A cysteine in a loop, flanked by a tyrosine and a histidine, is the landmark of this site on the probable electron transfer 4Fe-S subunit of nitrite reductase. Nearby are helices bearing aliphatic side chains and another loop with a proline, an asparagine and a glutamate. The binder is a 77-residue miniprotein facing the site with helices 1 and 4. Every structure and binding effect here is computed; nothing is measured.

Target sequence: MKLVKINEDNCVYCHLCEVACKTEHSVSKDIIKAVKKENVLSRCTAEFNYPYSASIMCRHCDDAPCIFACQNGSMHRDERGYVVVDQDTCVGCWMCVMVCPYGVIKQGENKDWGLSVKCDMCPDRSIPACVEACPNEALTFEEL

Starting binder: GEEELLNSIETLKEEILKEDSSEEVKEIIKEIDELDIYDEDVEDEINNLADKIEDPETKEKLKSLAKIIYLFKILFV

Structure prediction before any mutation:
């Protein structure tokens, strides 16, 4: 099963991964509308902690604490084996946010853009949007 | 912010040159350095310059400079 590998030494802190993630998860699929007009959250975050930077996102853990904490099964593994959120059944209790050891689950505003928002490994793409957008191989898509 | 995005452009140029120090790539980056990032056509000019490079990895990194400049312009211009 392929995952996004984070190569910290390669990150140039350009935020293209965040913009690509927002665009992929937008209604319009348009970079300007996704960034300026839609309430879509990026599911990766470029973090800076001098002297390094990296984009962080869900690691799709084997023993996912977020699945265990989810009381109604909204957080689950899909047929690809990735951890995803069923936004139709999510009630925004935030238990998954509290238990994630990496802090990569975001609190969304409403069901239109999601309540529990995290990386879903881009089910409509062969290569994750963040990996494709990364200019210096700080994010790669490979067997870990 | 604005300054970090501009700094990322310079950092990527340095990474490109570290991986490919050929005179052809150096000249392309020098030409890119002479462009006005506020010009309407700058992204197309960078893409045209990048297309002169045969190595697909280096070509795509050069095109990513145009993408970062585009992002800078939609956010801060």
């Amino acid at each position: 099963m392929k995952l996004v590998k984070i190569n910290e030494d390669n990150c140039v802190y350009c935020h293209l991964c965040e913009v690509a993630c927002k665009t992929e998860h937008s209604v319009s699929k348009d970079i300007i509308k996704a960034v300026k007009k839609e309430n879509v959250l990026s599911r990766c975050t470029a973090e800076f902690n001098y002297p390094y930077s990296a984009s962080i996102m869900c690691r799709h853990c084997d023993d996912a604490p977020c699945i265990f904490a989810c009381q109604n099964g909204s957080m689950h593994r899909d047929e690809r084996g990735y951890v995803v959120v069923d936004q139709d059944t999510c009630v925004g209790c935030w238990m998954c946010v509290m238990v994630c050891p990496y802090g990569v689950i975001k609190q969304g505003e409403n069901k239109d853009w999601g309540l529990s928002v995290k990386c879903d490994m881009c089910p409509d793409r062969s290569i994750p949007a963040c990996v494709e957008a990364c200019p210096n191989e700080a994010l790669t898509f490979e067997e870990l | 912010g604005e300054e970090e995005l501009l700094n990322s452009i310079e950092t990527l140029k340095e990474e490109i040159l570290k991986e490919d120090s050929s005179e052809e790539v150096k000249e392309i980056i020098k030409e890119i350095d002479e462009l006005d990032i506020y010009d309407e056509d700058v992204e197309d000019e960078i893409n045209n310059l990048a297309d002169k490079i045969e190595d697909p990895e280096t070509k795509e990194k050069l095109k990513s400079l145009a993408k970062i400049i585009y992002l800078f312009k939609i956010l801060f211009v």

Each trial mutates the running best, initially the starting binder. Trial 1 is p.Leu12Asn, in helix 1, where the leucine rests against target Pro135 and Asn136. Computed binding goes down sharply. The variant has no reliable placement on the target, plausibly because a small polar amide cannot replace leucine's nonpolar cover over the proline ring.

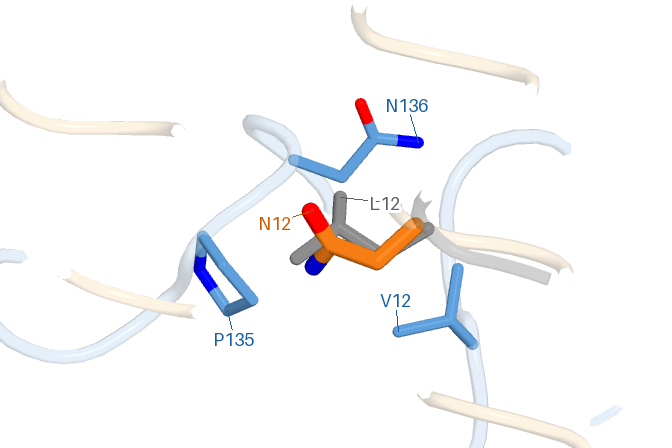
Binder p.Leu12Asn near target Val12, Pro135 and Asn136, with the old side chain gray, the new one orange and target residues blue. The close-ups each come from a single predicted structure, whose polar contacts are dashed; the discussion ignores those that don't recur across predictions.

Trial 2, p.Lys67Phe, replaces a helix 4 lysine that leans on target Leu16. The result is a large drop in computed binding. Phenylalanine reaches target Leu16 and Ile31, and binder Leu75 meets target Val35, but binder Tyr70 and Ile74 lose target Ile31, and binder Ser64 leaves target Pro135. The rigid ring may displace its neighbors.

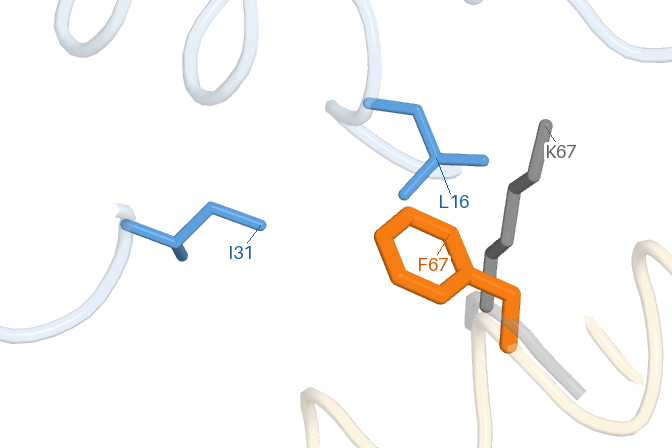
Binder p.Lys67Phe with target Leu16 and Ile31.

In trial 3, p.Ser8Asp changes a helix 1 serine nestled against target Cys14. Computed binding goes far down, and the model cannot settle on a bound arrangement. A carboxylate is probably too costly to strip of water in such close quarters.

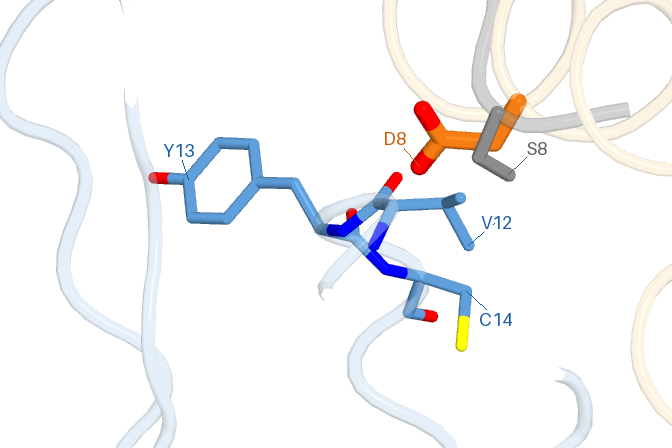
Binder p.Ser8Asp with target Val12, Tyr13 and Cys14.

Trial 4 tries p.Lys67Thr at the lysine beside target Leu16. Computed binding goes down. Threonine keeps that contact, yet binder Tyr70 and Ile74 again lose target Ile31. Since both a larger and a smaller replacement do this, lysine's slim, flexible chain may be what lets helix 4 seat properly.

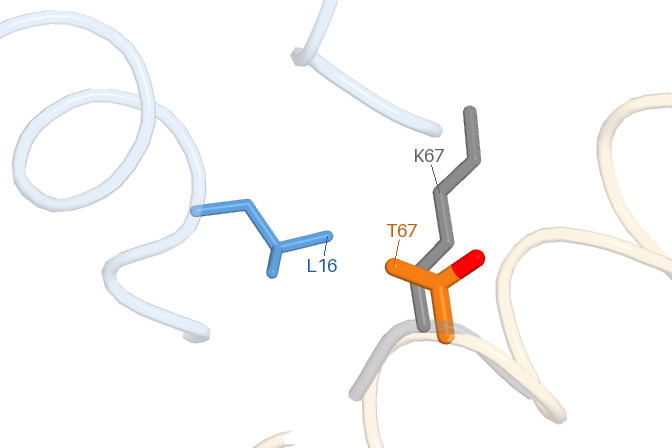
Binder p.Lys67Thr beside target Leu16.

Trial 5 combines p.Leu5Met/p.Leu12Asn/p.Lys61Arg/p.Lys67Arg. On the target, Leu5 touches Cys14, Leu12 touches Pro135 and Asn136, Lys61 hydrogen-bonds to Asn136, and Lys67 touches Leu16. Computed binding falls steeply, leaving no dependable complex. The asparagine does this on its own, so little can be learned about the other mutations.

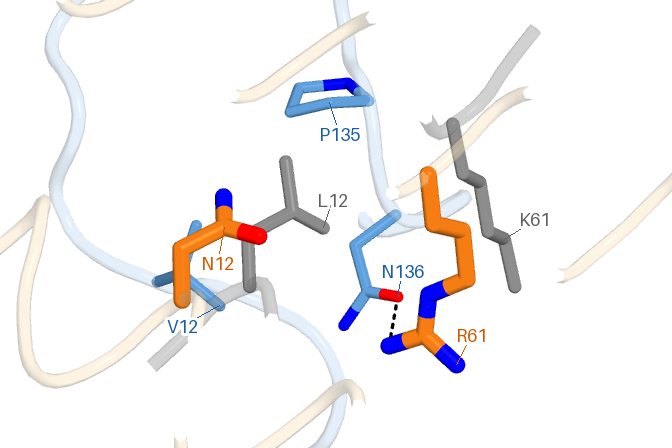
Binder p.Leu12Asn and p.Lys61Arg with target Val12, Pro135 and Asn136.

With p.Leu12Glu/p.Lys67Val, trial 6 alters the leucine on target Pro135 and Asn136 and the lysine on target Leu16. Down goes computed binding, by a wide margin, and the docking is uncertain. A charge against proline and a short, branched residue at 67 are both plausible causes.

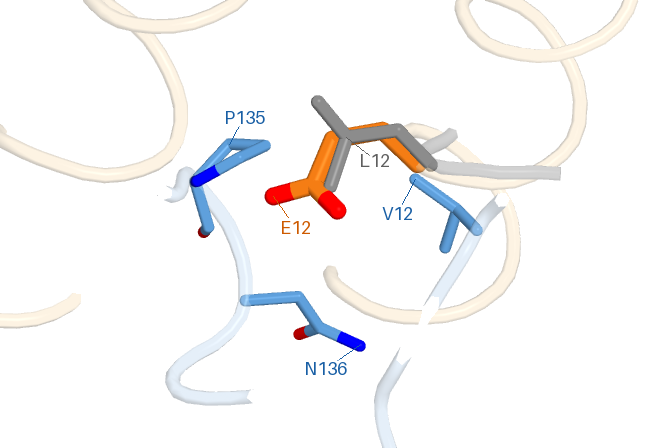
Binder p.Leu12Glu with target Val12, Pro135 and Asn136.

Trial 7 is p.Lys59Gln/p.Phe72Leu, at helix 4 positions with no lasting target contact. Computed binding goes up, making this the running best. Neither new residue engages the target, but binder Ser8 now hydrogen-bonds to the backbone of target Val12 and Tyr13. A subtle shift in the helix bundle could explain that, though neither mutation can be credited alone.

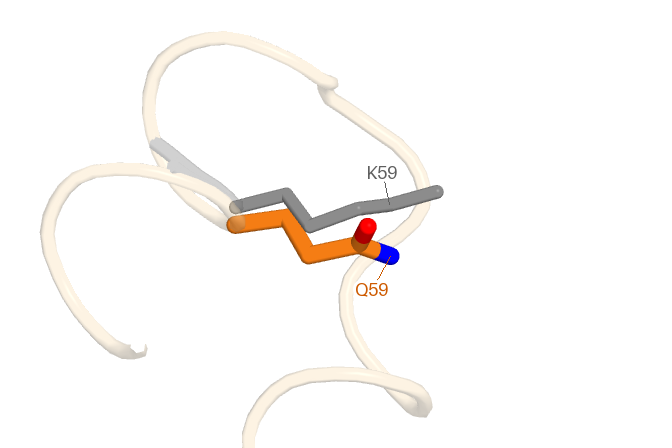
Binder p.Lys59Gln, with no target residue close enough to draw.

Trial 8, p.Leu71Met, concerns a helix 4 leucine that lies against target His15 and Val19 in the running best. Computed binding goes down. Methionine keeps both partners and adds target Leu16, so the contacts do not explain the loss. Its more flexible chain may cost more to hold still.

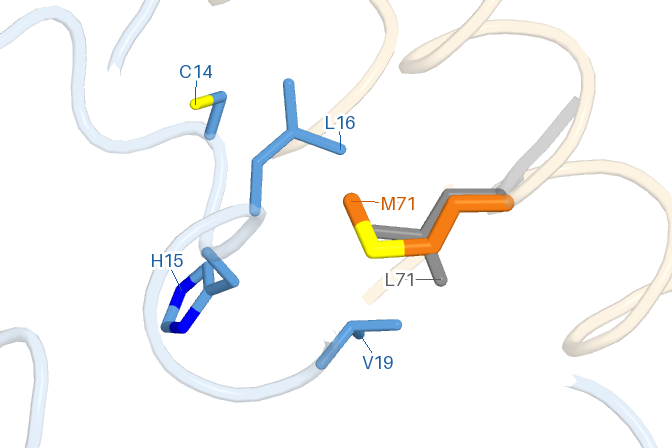
Binder p.Leu71Met with target Cys14, His15, Leu16 and Val19.

Trial 9 makes p.Glu19Lys in helix 1, where the glutamate has no steady partner on the target. Computed binding goes up, and the mutation is carried forward. The new lysine forms a salt bridge with target Glu137, as does binder Lys61, which gives up its hydrogen bond to target Asn136. Swapping a negative charge for a positive one near that carboxylate is the likely benefit.

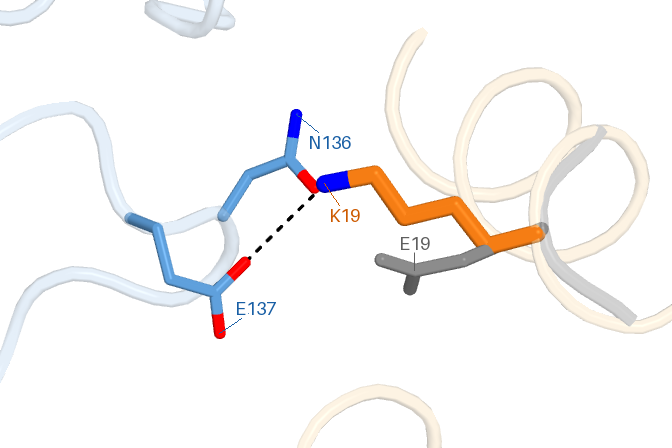
Binder p.Glu19Lys with target Asn136 and Glu137.

Trial 10 brings p.Leu5Met/p.Leu12Phe/p.Lys19Ser/p.Tyr70Arg, at residues that meet target Cys14, Pro135, Glu137 and Ile31, respectively. Computed binding goes down a long way. Phenylalanine spreads across target Val12, Pro135 and Asn136, but methionine and arginine only graze the target, and serine has no stable contact. Binder Ser8, Lys61 and Lys67 also lose contacts, with target Cys14, Glu137 and Leu16 in turn. The whole interface seems to loosen, with no single mutation clearly responsible.

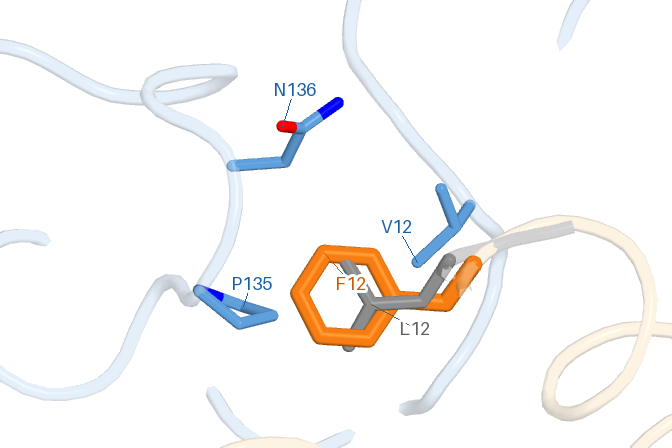
Binder p.Leu12Phe with target Val12, Pro135 and Asn136.

In trial 11, p.Glu23Lys reverses a charge in helix 2 that makes no regular target contact. Computed binding stays about level, and the running best is unchanged. The lysine finds no partner either, suggesting that added positive charge helps only where it can reach one.

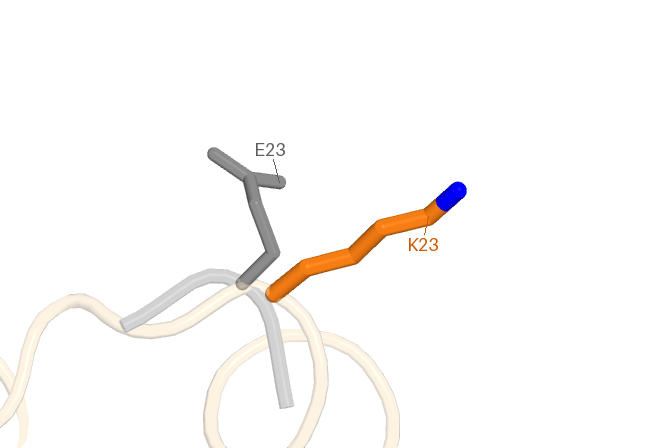
Binder p.Glu23Lys, with no target residue near enough to show.

Trial 12 is p.Leu12Met/p.Glu15Asp/p.Lys19Arg/p.Leu71Gln. On the target, Leu12 covers Pro135, Glu15 lies along and hydrogen-bonds to Asn136, Lys19 pairs with Glu137, and Leu71 touches His15 and Val19. There is a heavy fall in computed binding. Methionine shifts to target Val12 and Asn136, aspartate keeps only the hydrogen bond, arginine turns to target Asn10, and glutamine touches just target Leu16. Binder Ser8's backbone bonds and the salt bridges to target Glu137 disappear. New hydrogen bonds from binder Lys61 and Ser64 apparently cannot make up for these combined losses.

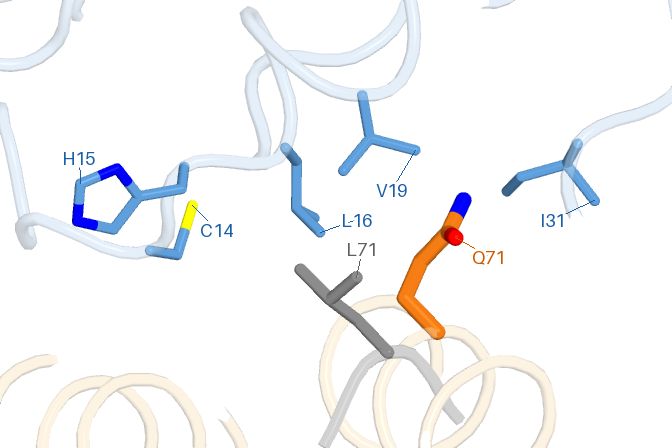
Binder p.Leu71Gln with target Cys14, His15, Leu16, Val19 and Ile31.

Trial 13, p.Thr11Ser/p.Ile68Leu, changes a helix 1 threonine on target Val12 and a helix 4 isoleucine on target Cys14 and Leu16. Computed binding goes down markedly. Both replacements keep their partners, but the salt bridges to target Glu137 vanish and binder Leu71 loses target His15. Each mutation removes a beta branch, and either might alter how the binder sits.

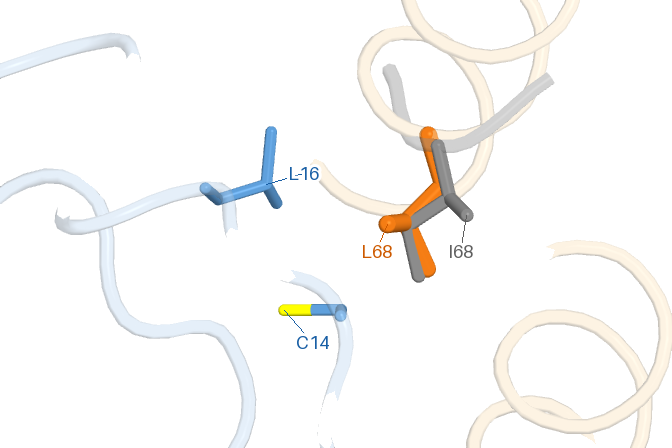
Binder p.Ile68Leu with target Cys14 and Leu16.

Trial 14 introduces p.Glu4Ser/p.Asp20Asn/p.Lys61Met/p.Tyr70His. Glu4 touches target Tyr13, Asp20 sits in a loop without steady contact, Lys61 meets target Pro135 and pairs with Glu137, and Tyr70 rests on target Ile31. Computed binding goes up, and the whole set joins the running best. Serine and methionine only brush the target, asparagine stays free, and histidine holds target Ile31. Binder Lys19 adds a hydrogen bond to target Asn136, while binder Ile74 gains target Ile32 and Val35. A smaller ring at 70 may let helix 4 settle closer, but no mutation is isolated.

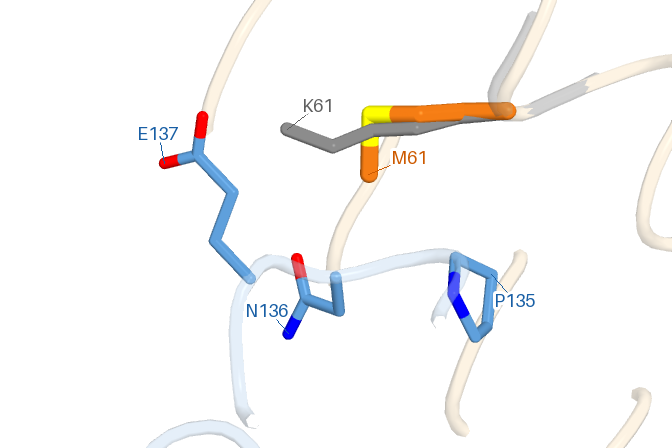
Binder p.Lys61Met with target Pro135, Asn136 and Glu137.

Trial 15 applies p.Leu5Ile/p.Ser8Arg/p.Leu12Gln/p.Leu71Asn. Leu5 and Ser8 touch target Cys14, with Ser8 also bonded to the adjacent backbone, while Leu12 covers target Pro135 and Leu71 meets target His15 and Val19. Computed binding plunges, and no trustworthy complex emerges. Arginine probably overfills the serine's space, and the amides remove nonpolar surface, though their shares cannot be separated.

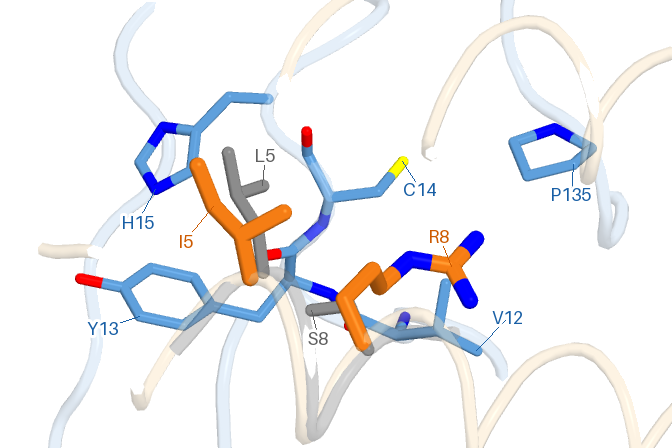
Binder p.Ser8Arg and p.Leu5Ile, laid onto the earlier design's pose, with target Val12, Tyr13, Cys14, His15 and Pro135.

Trial 16, p.His70Ile, replaces the ring resting on target Ile31. Computed binding goes down severely, with the binder's position left uncertain. Tyrosine and histidine both make this contact, so a flat ring may matter more here than hydrophobicity.

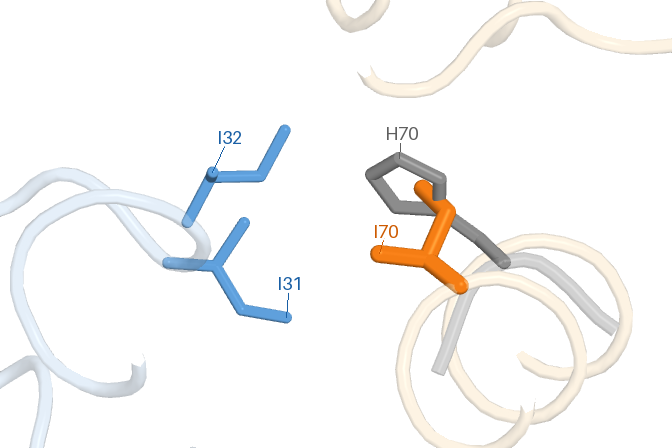
Binder p.His70Ile with target Ile31 and Ile32.

Trial 17 is p.Lys19Thr, at the lysine bonded to target Asn136 and Glu137. Computed binding goes down. Short and uncharged, threonine holds neither partner, which supports the idea that this position needs both reach and positive charge.

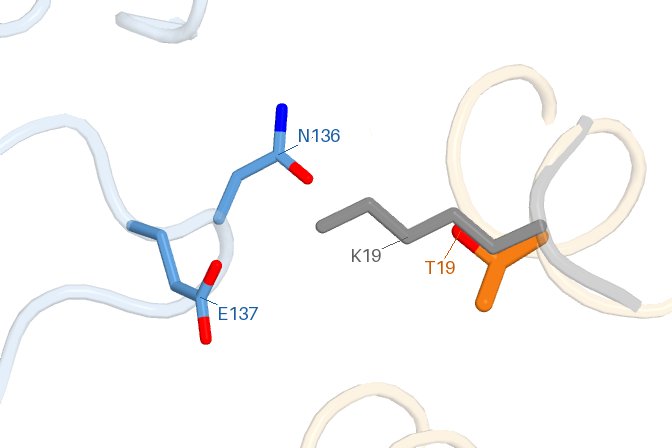
Binder p.Lys19Thr with target Asn136 and Glu137.

The overall best is the design from trial 14, carrying p.Glu4Ser/p.Glu19Lys/p.Asp20Asn/p.Lys59Gln/p.Lys61Met/p.Tyr70His/p.Phe72Leu. Its computed binding is far above that of the starting binder, and its interface is predicted with confidence.

Its sequence: GEESLLNSIETLKEEILKKNSSEEVKEIIKEIDELDIYDEDVEDEINNLADKIEDPETQEMLKSLAKIIHLLKILFV

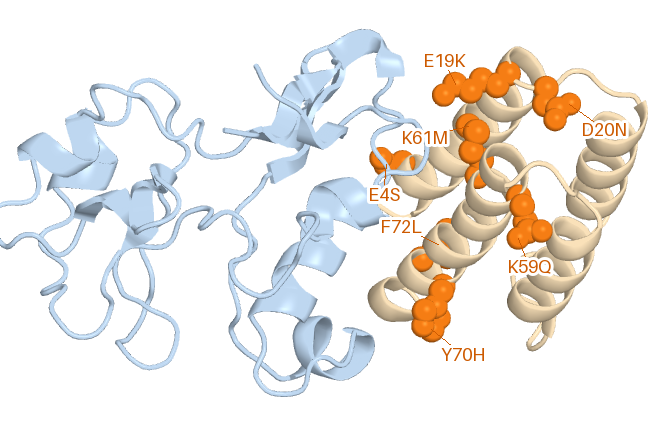
The whole final complex, target pale blue and binder pale orange, with side chains that differ from the start as orange spheres.

On helix 1, the predictions favor a small serine at 8, bonded to the backbone of target Val12 and Tyr13, and leucine at 12 over target Pro135. Lysine at 19 supplies the reach and charge for target Asn136 and Glu137. Binder Leu5, Thr11 and Glu15 complete this face against target Cys14, Val12 and Asn136, although none is tested alone.

On helix 4, they favor lysine at 67 along target Leu16, a ring at 70 on target Ile31, and leucine at 71 against target His15 and Val19. The best design also keeps Ile68 on target Cys14 and Leu16, and Ile74 against target Ile31, Ile32, Val35 and Lys36. They argue against aspartate at 8, polar residues at 12, short or acidic ones at 19, phenylalanine or threonine at 67, isoleucine at 70 and methionine at 71. Throughout, the modelled site prefers a side chain that leaves its neighbors well seated over one that merely touches more of the target.